# Fitting an antibody Fv to a Streptomyces phosphopantetheine-binding protein

The target, a phosphopantetheine-binding protein from Streptomyces, presents helices and loops in which charged and greasy side chains lie close together. Covering such a surface displaces water, so a binder must find new partners for the polar groups it buries while also fitting the nonpolar ones. Every structure and binding outcome here comes from prediction, and none from measurement.

Target sequence: MPRALDTASLEQAVAEIWCDILDLPVTKPSEDFMASGGDSIQLLRLISRVKSEFGTELSLVEFLKEPTVESVVAAIAAQS

Starting Fv: VH: EVQLVESGGGLVQPGGSLRLSCAASGYTFSSNRVHWVRQAPGKGLEWVGYNDLGLGRSNYNEKFKGRFTISSDKSKNTAYLQMNSLRAEDTAVYYCSRRDSDTGKRYWGQGTLVTVSS VL: DIQMTQSPSSLSASVGDRVTITCRASQAISYNLAWYQQKPGKAPKLLIYSASKLLTGVPSRFSGSGSGTDFTLTISSLQPEDFATYYCQERGEYGWTFGQGTKVEIK

Predicted complex (target, then binder):
Amino acid sequence: MPRALDTASLEQAVAEIWCDILDLPVTKPSEDFMASGGDSIQLLRLISRVKSEFGTELSLVEFLKEPTVESVVAAIAAQS
Amino acid sequence: EVQLVESGGGLVQPGGSLRLSCAASGYTFSSNRVHWVRQAPGKGLEWVGYNDLGLGRSNYNEKFKGRFTISSDKSKNTAYLQMNSLRAEDTAVYYCSRRDSDTGKRYWGQGTLVTVSS
Amino acid sequence: DIQMTQSPSSLSASVGDRVTITCRASQAISYNLAWYQQKPGKAPKLLIYSASKLLTGVPSRFSGSGSGTDFTLTISSLQPEDFATYYCQERGEYGWTFGQGTKVEIK
Repeated sequence: MPRALDTASLEQAVAEIWCDILDLPVTKPSEDFMASGGDSIQLLRLISRVKSEFGTELSLVEFLKEPTVESVVAAIAAQS
Repeated sequence: EVQLVESGGGLVQPGGSLRLSCAASGYTFSSNRVHWVRQAPGKGLEWVGYNDLGLGRSNYNEKFKGRFTISSDKSKNTAYLQMNSLRAEDTAVYYCSRRDSDTGKRYWGQGTLVTVSS
Repeated sequence: DIQMTQSPSSLSASVGDRVTITCRASQAISYNLAWYQQKPGKAPKLLIYSASKLLTGVPSRFSGSGSGTDFTLTISSLQPEDFATYYCQERGEYGWTFGQGTKVEIK
């Protein structure tokens, strides 16, 4: 799975997945998943989508410490 | 498997009020947001706003702020659109819409017609 | 406020034709653009999201492209079931904005 996106493009791609799952019109990279209406079912979908789209294993425990788009982007970058 | 049913449409006089309902059925409904979109006869689509069933929070197209209120009852898995001070230009089919985050599919009800006429 | 302008407002085409519809935003937007199909008396149907991502189950003859202010929906070989009205939609900070629609009619 090729990953050649810069940070801004990766943020946009993650934000799109995020907004799709939560059915948001828009999100900021620092917004909290649960404060944006996310629940445990949607969190499992986020984990699944991040793995299928980027090949990244998003750790639930680590994600919940700072559950933001920025954290997902950082996880993808760290595992690429 | 997911079904959305709008109800509460009908004929109302200018200045009147009407409450629409959007009820969802099905076992899995991953998105908590219920969007309202309207379409005047022969016209395009216009976003009204949404309610988040989990948080109870609403957001509106500024055009409707003050006249329309979007709310929900989480225990009934139902969103509401309260329309006040109705005008002839509010005549439209009103749809509700939710997204299944498992499949990415967007579900719509069949719509409920609101006619504002003397 | 972002305005979304579609071109053309209507077009006539034959089965097998390549059809191109454009959507222009009044300000630069991200890839946060979607395309919908609507048939008379029916609710809209999502075809493409994030400008170019085809929803599962949508035929591959549909494609989307573009960025910034200019976006395109292409139907590579028009089929009888494709005669409909098409809407672009921007999902942005202030909510959803739809284009005015493009009606694709039988020639």

Residues are numbered sequentially along each chain, without an antibody numbering scheme. Each design is built on and compared with the template, the best design so far. The first template is the starting Fv, which has no reliably modelled position on the target.

## Design 1

Heavy-chain D102G + light-chain E93I underperforms the template in silico. The changes remove acids from CDR-H3 and CDR-L3, substituting a flexible glycine and a branched hydrocarbon. Neither Fv docks convincingly, so there are no contacts to explain the decline.

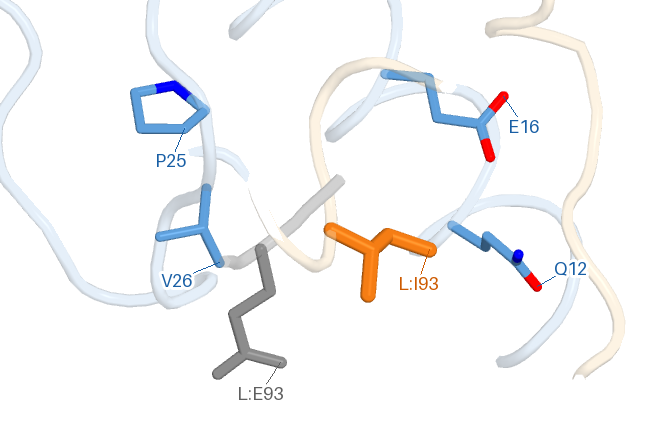
Light-chain E93I near target Gln12, Glu16, Pro25 and Val26, with the old binder laid onto the new pose; close-ups show old side chains in gray, new ones in orange and target residues in blue. Only one of the repeated predictions is pictured each time, with dashes for its possible hydrogen bonds; the text follows the consensus of the predictions, so the two can differ.

## Design 2

Predicted affinity is lower with heavy-chain L55M + light-chain S30W. CDR-H2 gains a more flexible nonpolar side chain, and CDR-L1 trades a small hydroxyl for a bulky indole. The placement stays uncertain, and neither change can be singled out.

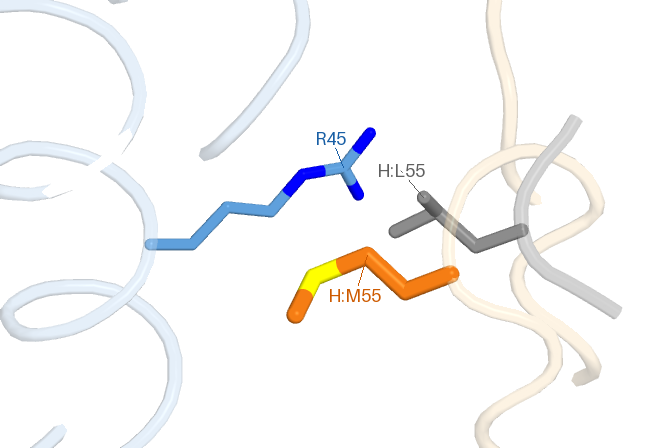
Heavy-chain L55M near target Arg45, with the old binder laid onto the new pose.

## Design 3

Heavy-chain Y50I is predicted to impair binding. This CDR-H2 position loses its aromatic ring and hydroxyl. The result suggests that tyrosine suits it better than isoleucine, but without a dependable pose the reason is unclear.

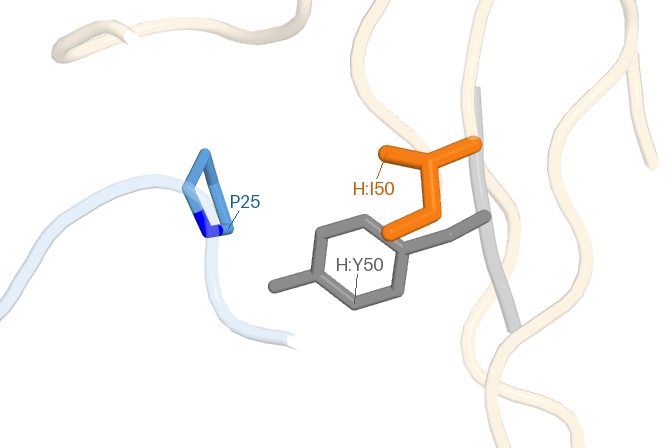
Heavy-chain Y50I beside target Pro25.

## Design 4

Heavy-chain R33L + R99K is predicted to boost binding greatly, and this design becomes the template. A well-defined interface now appears. In CDR-H1, Leu33 rests against target Asp23 and Leu24. In CDR-H3, Lys99 forms a salt bridge with target Asp20, hydrogen-bonds to its backbone and lies against Asp23.

Leucine plausibly suits the nonpolar part of this target loop, while lysine keeps a positive charge by the acids in a slimmer form than arginine. The changes arrive together, so the credit belongs to the pair.

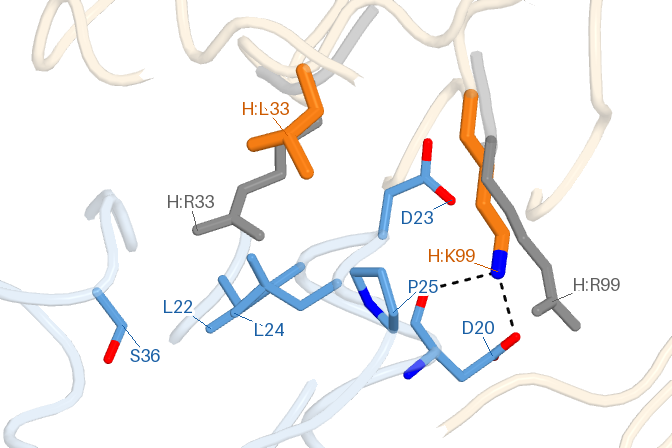
Heavy-chain R33L + R99K among target Asp20, Asp23, Leu24 and Pro25.

## Design 5

Light-chain G95Y underperforms by a wide margin in silico. In the template, this CDR-L3 glycine only grazes target Pro25; with tyrosine, the complex can no longer be placed reliably. The ring may lack room, or the loop may need a backbone shape that glycine permits.

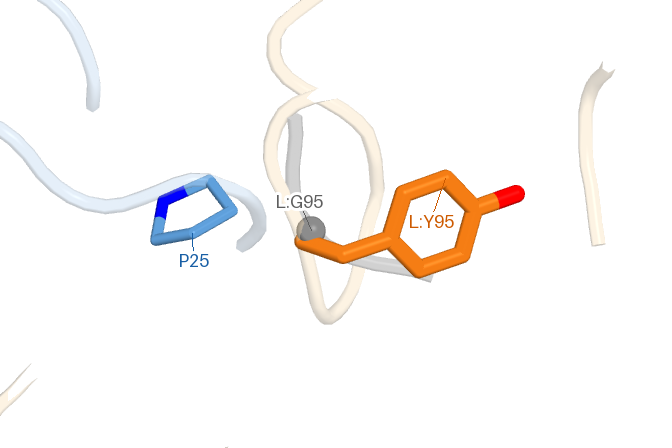
Light-chain G95Y near target Pro25, with the variant laid onto the template's pose.

## Design 6

With heavy-chain K99R + light-chain R91I, predicted affinity is much lower. The template's light-chain Arg91, in CDR-L3, makes salt bridges with target Glu16 and Asp20 and leans on Cys19 and Pro25. Isoleucine cannot pair with those acids, while arginine at heavy-chain 99 keeps the charge but alters its shape beside Asp20. The docking becomes uncertain, and either change could contribute.

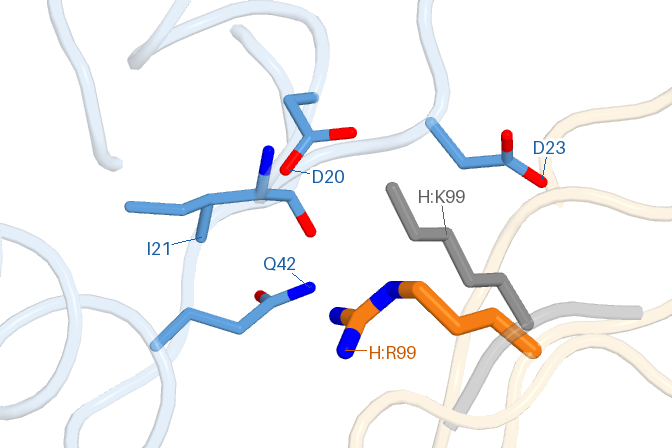
Heavy-chain K99R near target Asp20 and Asp23, with the variant laid onto the template's pose.

## Design 7

Heavy-chain Y50F + light-chain S30K is predicted to diminish binding sharply. Phe50 still meets target Pro25, as the tyrosine does. Lys30 stays against target Gln12 but lacks the serine's hydrogen bond to it, and heavy-chain His35 loses its contact with Pro25. Both changes remove a hydroxyl, and the comparison cannot say which matters more.

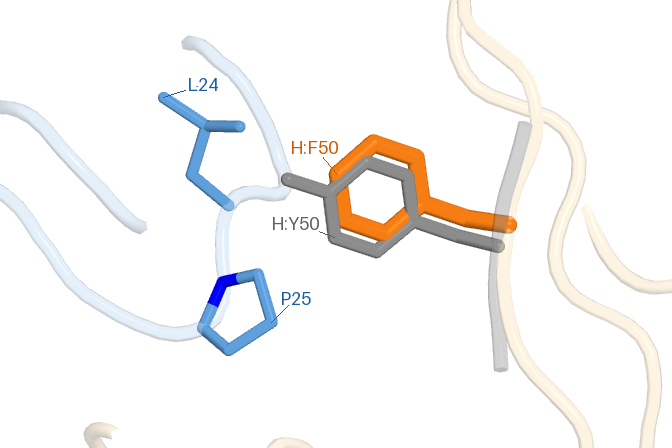
Heavy-chain Y50F beside target Leu24 and Pro25.

## Design 8

Heavy-chain S30T + R106P falls far behind the template in silico. Ser30, in CDR-H1, only brushes target Asp39 and Gln42, whereas Arg106, in CDR-H3, holds a salt bridge with Asp23. No trustworthy pose survives. Proline removes the charge and constrains the backbone, making it the likelier cause, although the threonine is not tested separately.

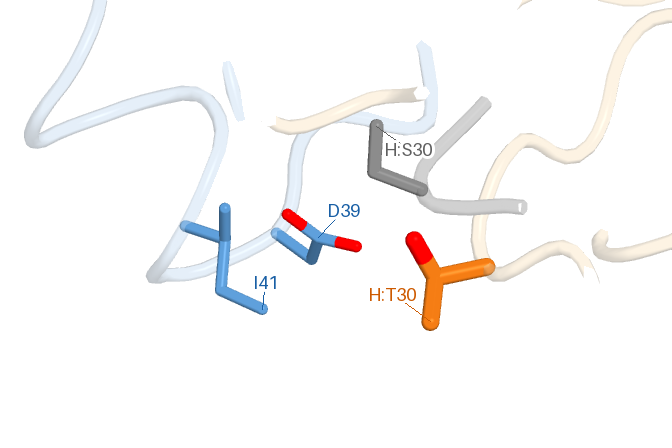
Heavy-chain S30T near target Asp39 and Ile41, with the variant laid onto the template's pose.

## Design 9

Light-chain G92A is predicted to impair binding severely. Gly92, in CDR-L3, makes a backbone-to-backbone hydrogen bond with target Pro25, but alanine merely skims Pro25 and Val26. Light-chain Ser30 also loses its hydrogen bond to target Gln12, while light-chain Asn32 gains contact with Glu16. Even a methyl group appears to disturb the close approach or loop geometry that the backbone bond requires.

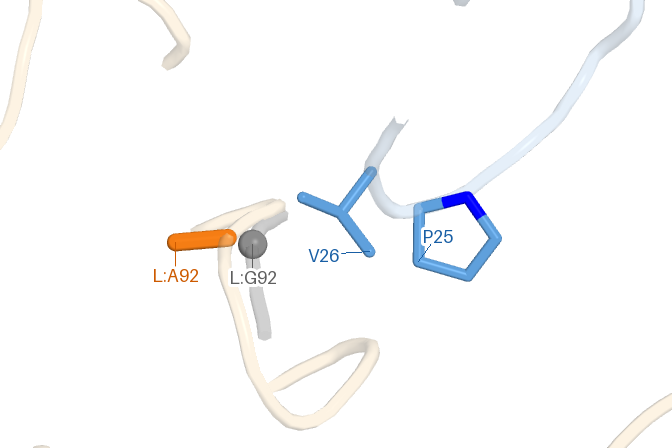
Light-chain G92A beside target Pro25 and Val26.

## Design 10

Heavy-chain G104F leaves predicted affinity about the same, so the template is kept. This CDR-H3 glycine has no lasting target contact, while phenylalanine reaches Asp20, Ile21 and Arg49. Light-chain Arg91 also gains a hydrogen bond to the backbone of target Glu16. The contacts do not explain why the added surface brings no clear benefit.

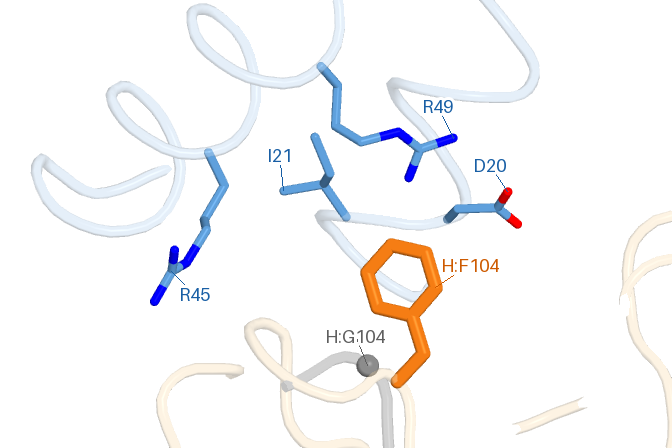
Heavy-chain G104F among target Asp20, Ile21, Arg45 and Arg49.

## Design 11

Heavy-chain F29S + D52T outperforms the template in silico and replaces it. Ser29, in CDR-H1, lightly touches target Ile41 and Gln42, where phenylalanine has no steady contact. Thr52, in CDR-H2, grazes Gly37, while the aspartate grazes both Ser36 and Gly37.

The larger differences lie nearby. Heavy-chain Ser31 now hydrogen-bonds to the backbone of target Leu22, and heavy-chain Asn32 to Asp39 and the backbone of Gly37. In exchange, heavy-chain His35 gives up a hydrogen bond to Asp23, heavy-chain Leu55 leaves Gly37, and light-chain Ser30 no longer lies against Gln12. The pair may act indirectly, letting CDR-H1 settle against the target.

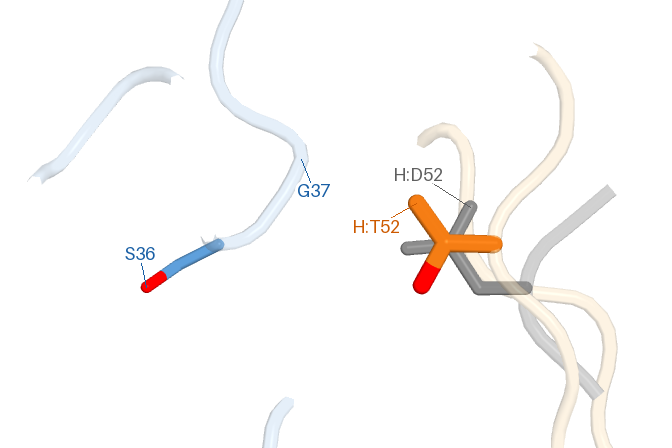
Heavy-chain D52T beside target Ser36 and Gly37.

## Design 12

Heavy-chain L33R + K99R, which restores both original arginines, is predicted to diminish binding greatly. Arg33 touches target Asp23 but not Leu24. Arg99 keeps the Asp20 salt bridge and the Asp23 contact, yet lacks lysine's hydrogen bond to the Asp20 backbone.

Heavy-chain Ser31 and His35 lose their hydrogen bonds to the target backbone, and His35 leaves Pro25. New contacts, including a salt bridge from heavy-chain Lys74 to target Asp39, do not compensate. Fit seems to matter here as well as charge, though the two positions are again changed together.

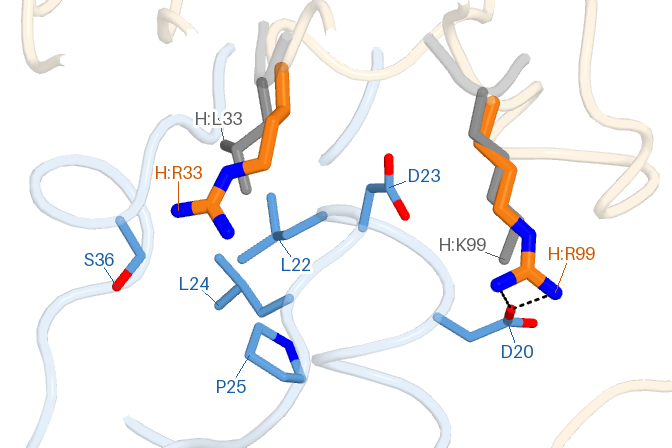
Heavy-chain L33R + K99R among target Asp20, Asp23, Leu24 and Pro25.

## Design 13

Predicted affinity drops steeply with heavy-chain S30D + light-chain G92R. Asp30 brushes target Gln42 just as serine does. Arg92, like the earlier alanine, loses the backbone bond to Pro25 and makes only glancing contact with Pro25 and Val26. Hydrogen bonds from heavy-chain Ser31 to target Leu22, and from heavy-chain Ser101 to Ile21 and Gln42, also disappear. This fits a need for glycine at light-chain 92, although the added acid may contribute.

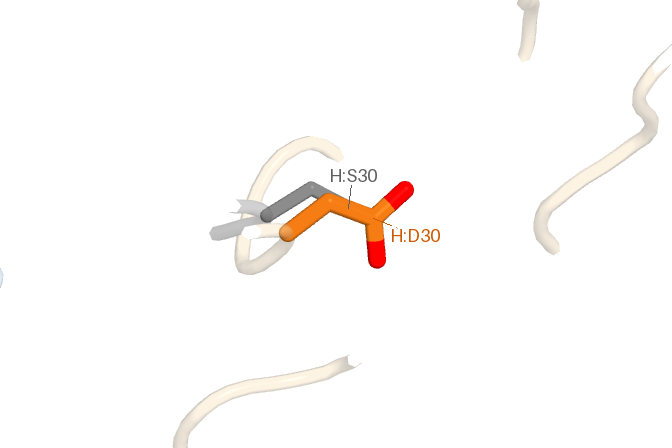
Heavy-chain S30D, with no target residue close enough to be drawn.

## Design 14

Heavy-chain Y50H + S101M strongly underperforms in silico. In the template, Tyr50 lies against target Pro25, and Ser101, in CDR-H3, hydrogen-bonds to Gln42 and the backbone of Ile21. Histidine offers the proline a smaller, more polar ring, and methionine replaces a hydroxyl with a long nonpolar chain. The pose becomes unreliable, and the cost cannot be divided between them.

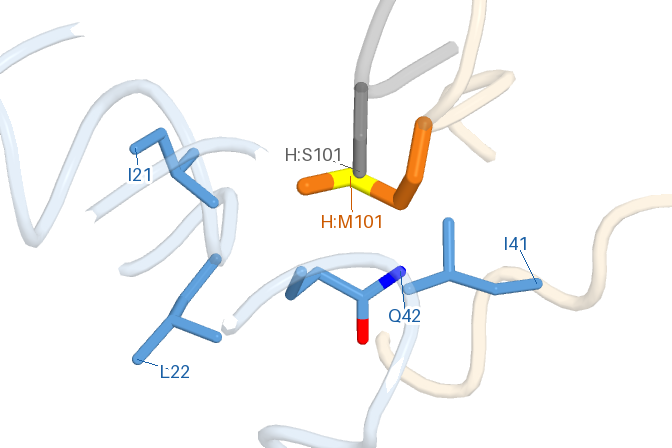
Heavy-chain S101M near target Ile21, Leu22, Ile41 and Gln42, with the variant laid onto the template's pose.

## Design 15

Heavy-chain N32S performs on a par with the template in silico and is not carried forward. Serine keeps the hydrogen bond to the backbone of target Gly37 but loses the one to Asp39. Heavy-chain Ser101 takes up Asp39 and touches Ile41, releasing its bonds to Ile21 and Gln42. Heavy-chain Ser31 loses its bond to Leu22, while heavy-chain Tyr50 gains contact with Leu24. This polar network seems able to swap partners at little net cost.

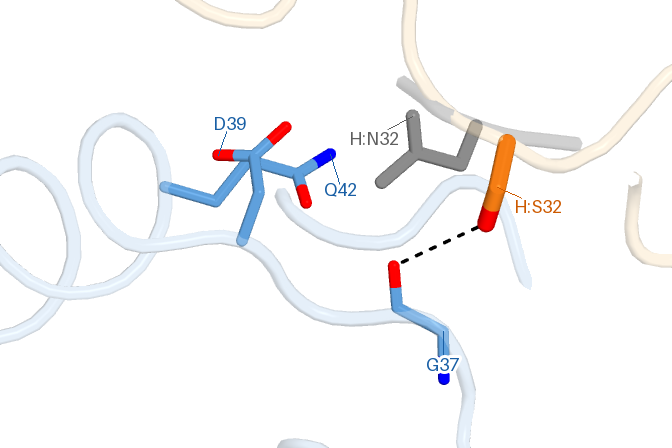
Heavy-chain N32S beside target Gly37, Asp39 and Gln42.

## Design 16

Heavy-chain G104F, now on the template carrying F29S + D52T, is predicted to improve binding and is adopted. The ring again fills a position with no lasting contact and lies against target Asp20, Ile21 and Arg49. It offers a nonpolar face to the isoleucine and the carbon portions of the charged side chains.

This time heavy-chain Lys99 adds close contact with Asp20, the backbone of heavy-chain Asp102 hydrogen-bonds to Arg49, and light-chain Asn32 meets Glu16. Heavy-chain Ser101 loses its bonds to Ile21 and Gln42. Since the ring has the same partners as in design 10, its value probably depends on how the surrounding loops sit.

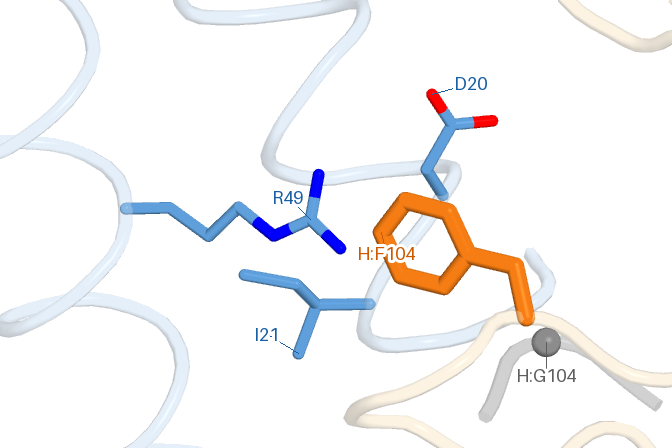
Heavy-chain G104F against target Asp20, Ile21 and Arg49.

## Design 17

Heavy-chain R106F is predicted to impair binding heavily. Phenylalanine cannot reproduce the arginine's salt bridge with target Asp23, and the Fv no longer docks convincingly. Together with the proline in design 8, this suggests that Asp23 needs a positive partner here.

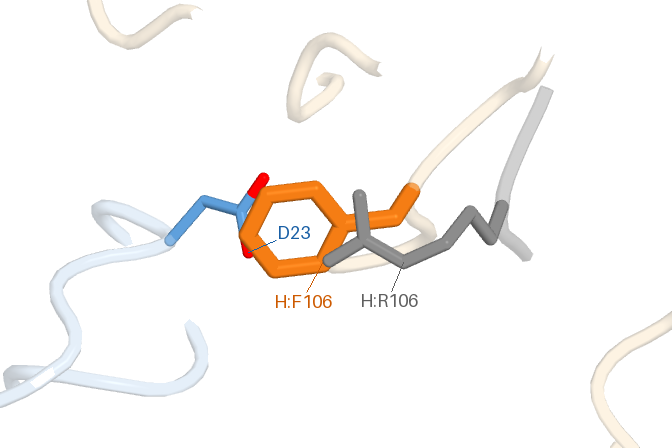
Heavy-chain R106F near target Asp23, with the variant laid onto the template's pose.

## Design 18

Predicted affinity is far lower with heavy-chain H35D. His35, in CDR-H1, hydrogen-bonds to the backbone of target Asp23 and rests on Pro25. Aspartate removes the ring and brings negative charge toward an already acidic stretch, either of which could explain why the pose is no longer well defined.

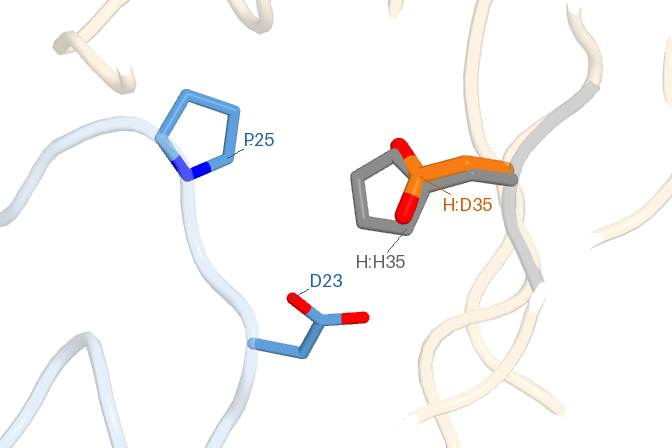
Heavy-chain H35D near target Asp23 and Pro25, with the variant laid onto the template's pose.

## What this target wants from a binder

Design 16 is the best overall, with a confidently modelled interface and far higher predicted affinity than the starting Fv. It carries heavy-chain F29S + R33L + D52T + R99K + G104F and an unchanged light chain.

Final Fv: VH: EVQLVESGGGLVQPGGSLRLSCAASGYTSSSNLVHWVRQAPGKGLEWVGYNTLGLGRSNYNEKFKGRFTISSDKSKNTAYLQMNSLRAEDTAVYYCSRKDSDTFKRYWGQGTLVTVSS VL: DIQMTQSPSSLSASVGDRVTITCRASQAISYNLAWYQQKPGKAPKLLIYSASKLLTGVPSRFSGSGSGTDFTLTISSLQPEDFATYYCQERGEYGWTFGQGTKVEIK

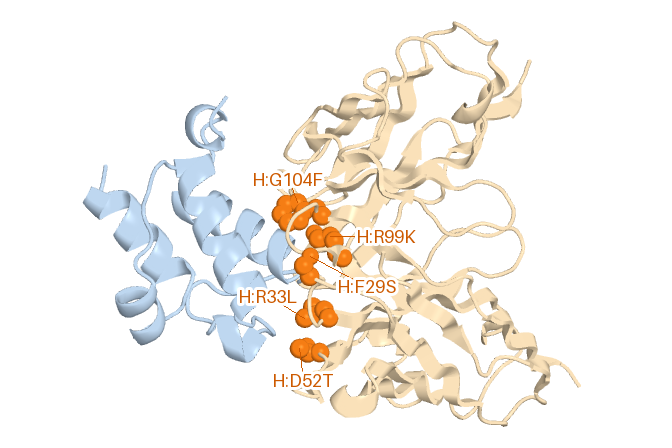
The whole final complex, with the target in pale blue, the binder in pale orange and side chains that differ from the start as orange spheres.

The predictions favor positive charges fitted to the target's acids: heavy-chain Lys99 at Asp20 and Asp23, heavy-chain Arg106 at Asp23, and light-chain Arg91 at Asp20. Leucine at heavy-chain 33, against target Asp23 and Leu24, together with lysine at 99 is favored over arginine at both.

Around target Pro25, the models favor the rings of heavy-chain His35 and Tyr50, joined by light-chain Trp96, which is never varied. Light-chain Gly92 supplies a backbone bond to the same proline. Small polar residues at heavy-chain 30 to 32 reach target Gln42, Leu22, Gly37 and Asp39, with either asparagine or serine tolerated at 32. Phenylalanine at heavy-chain 104 is predicted to help by covering target Ile21 and its neighbors, though the gain appears only with heavy-chain Ser29 and Thr52 in place.

The predictions argue against enlarging light-chain Gly92 or Gly95, putting an acid at heavy-chain 35, or trading the salt-bridging arginines for nonpolar residues. Every design that replaces heavy-chain Tyr50 also underperforms in silico, though mostly alongside another change, so tyrosine remains the favored choice there.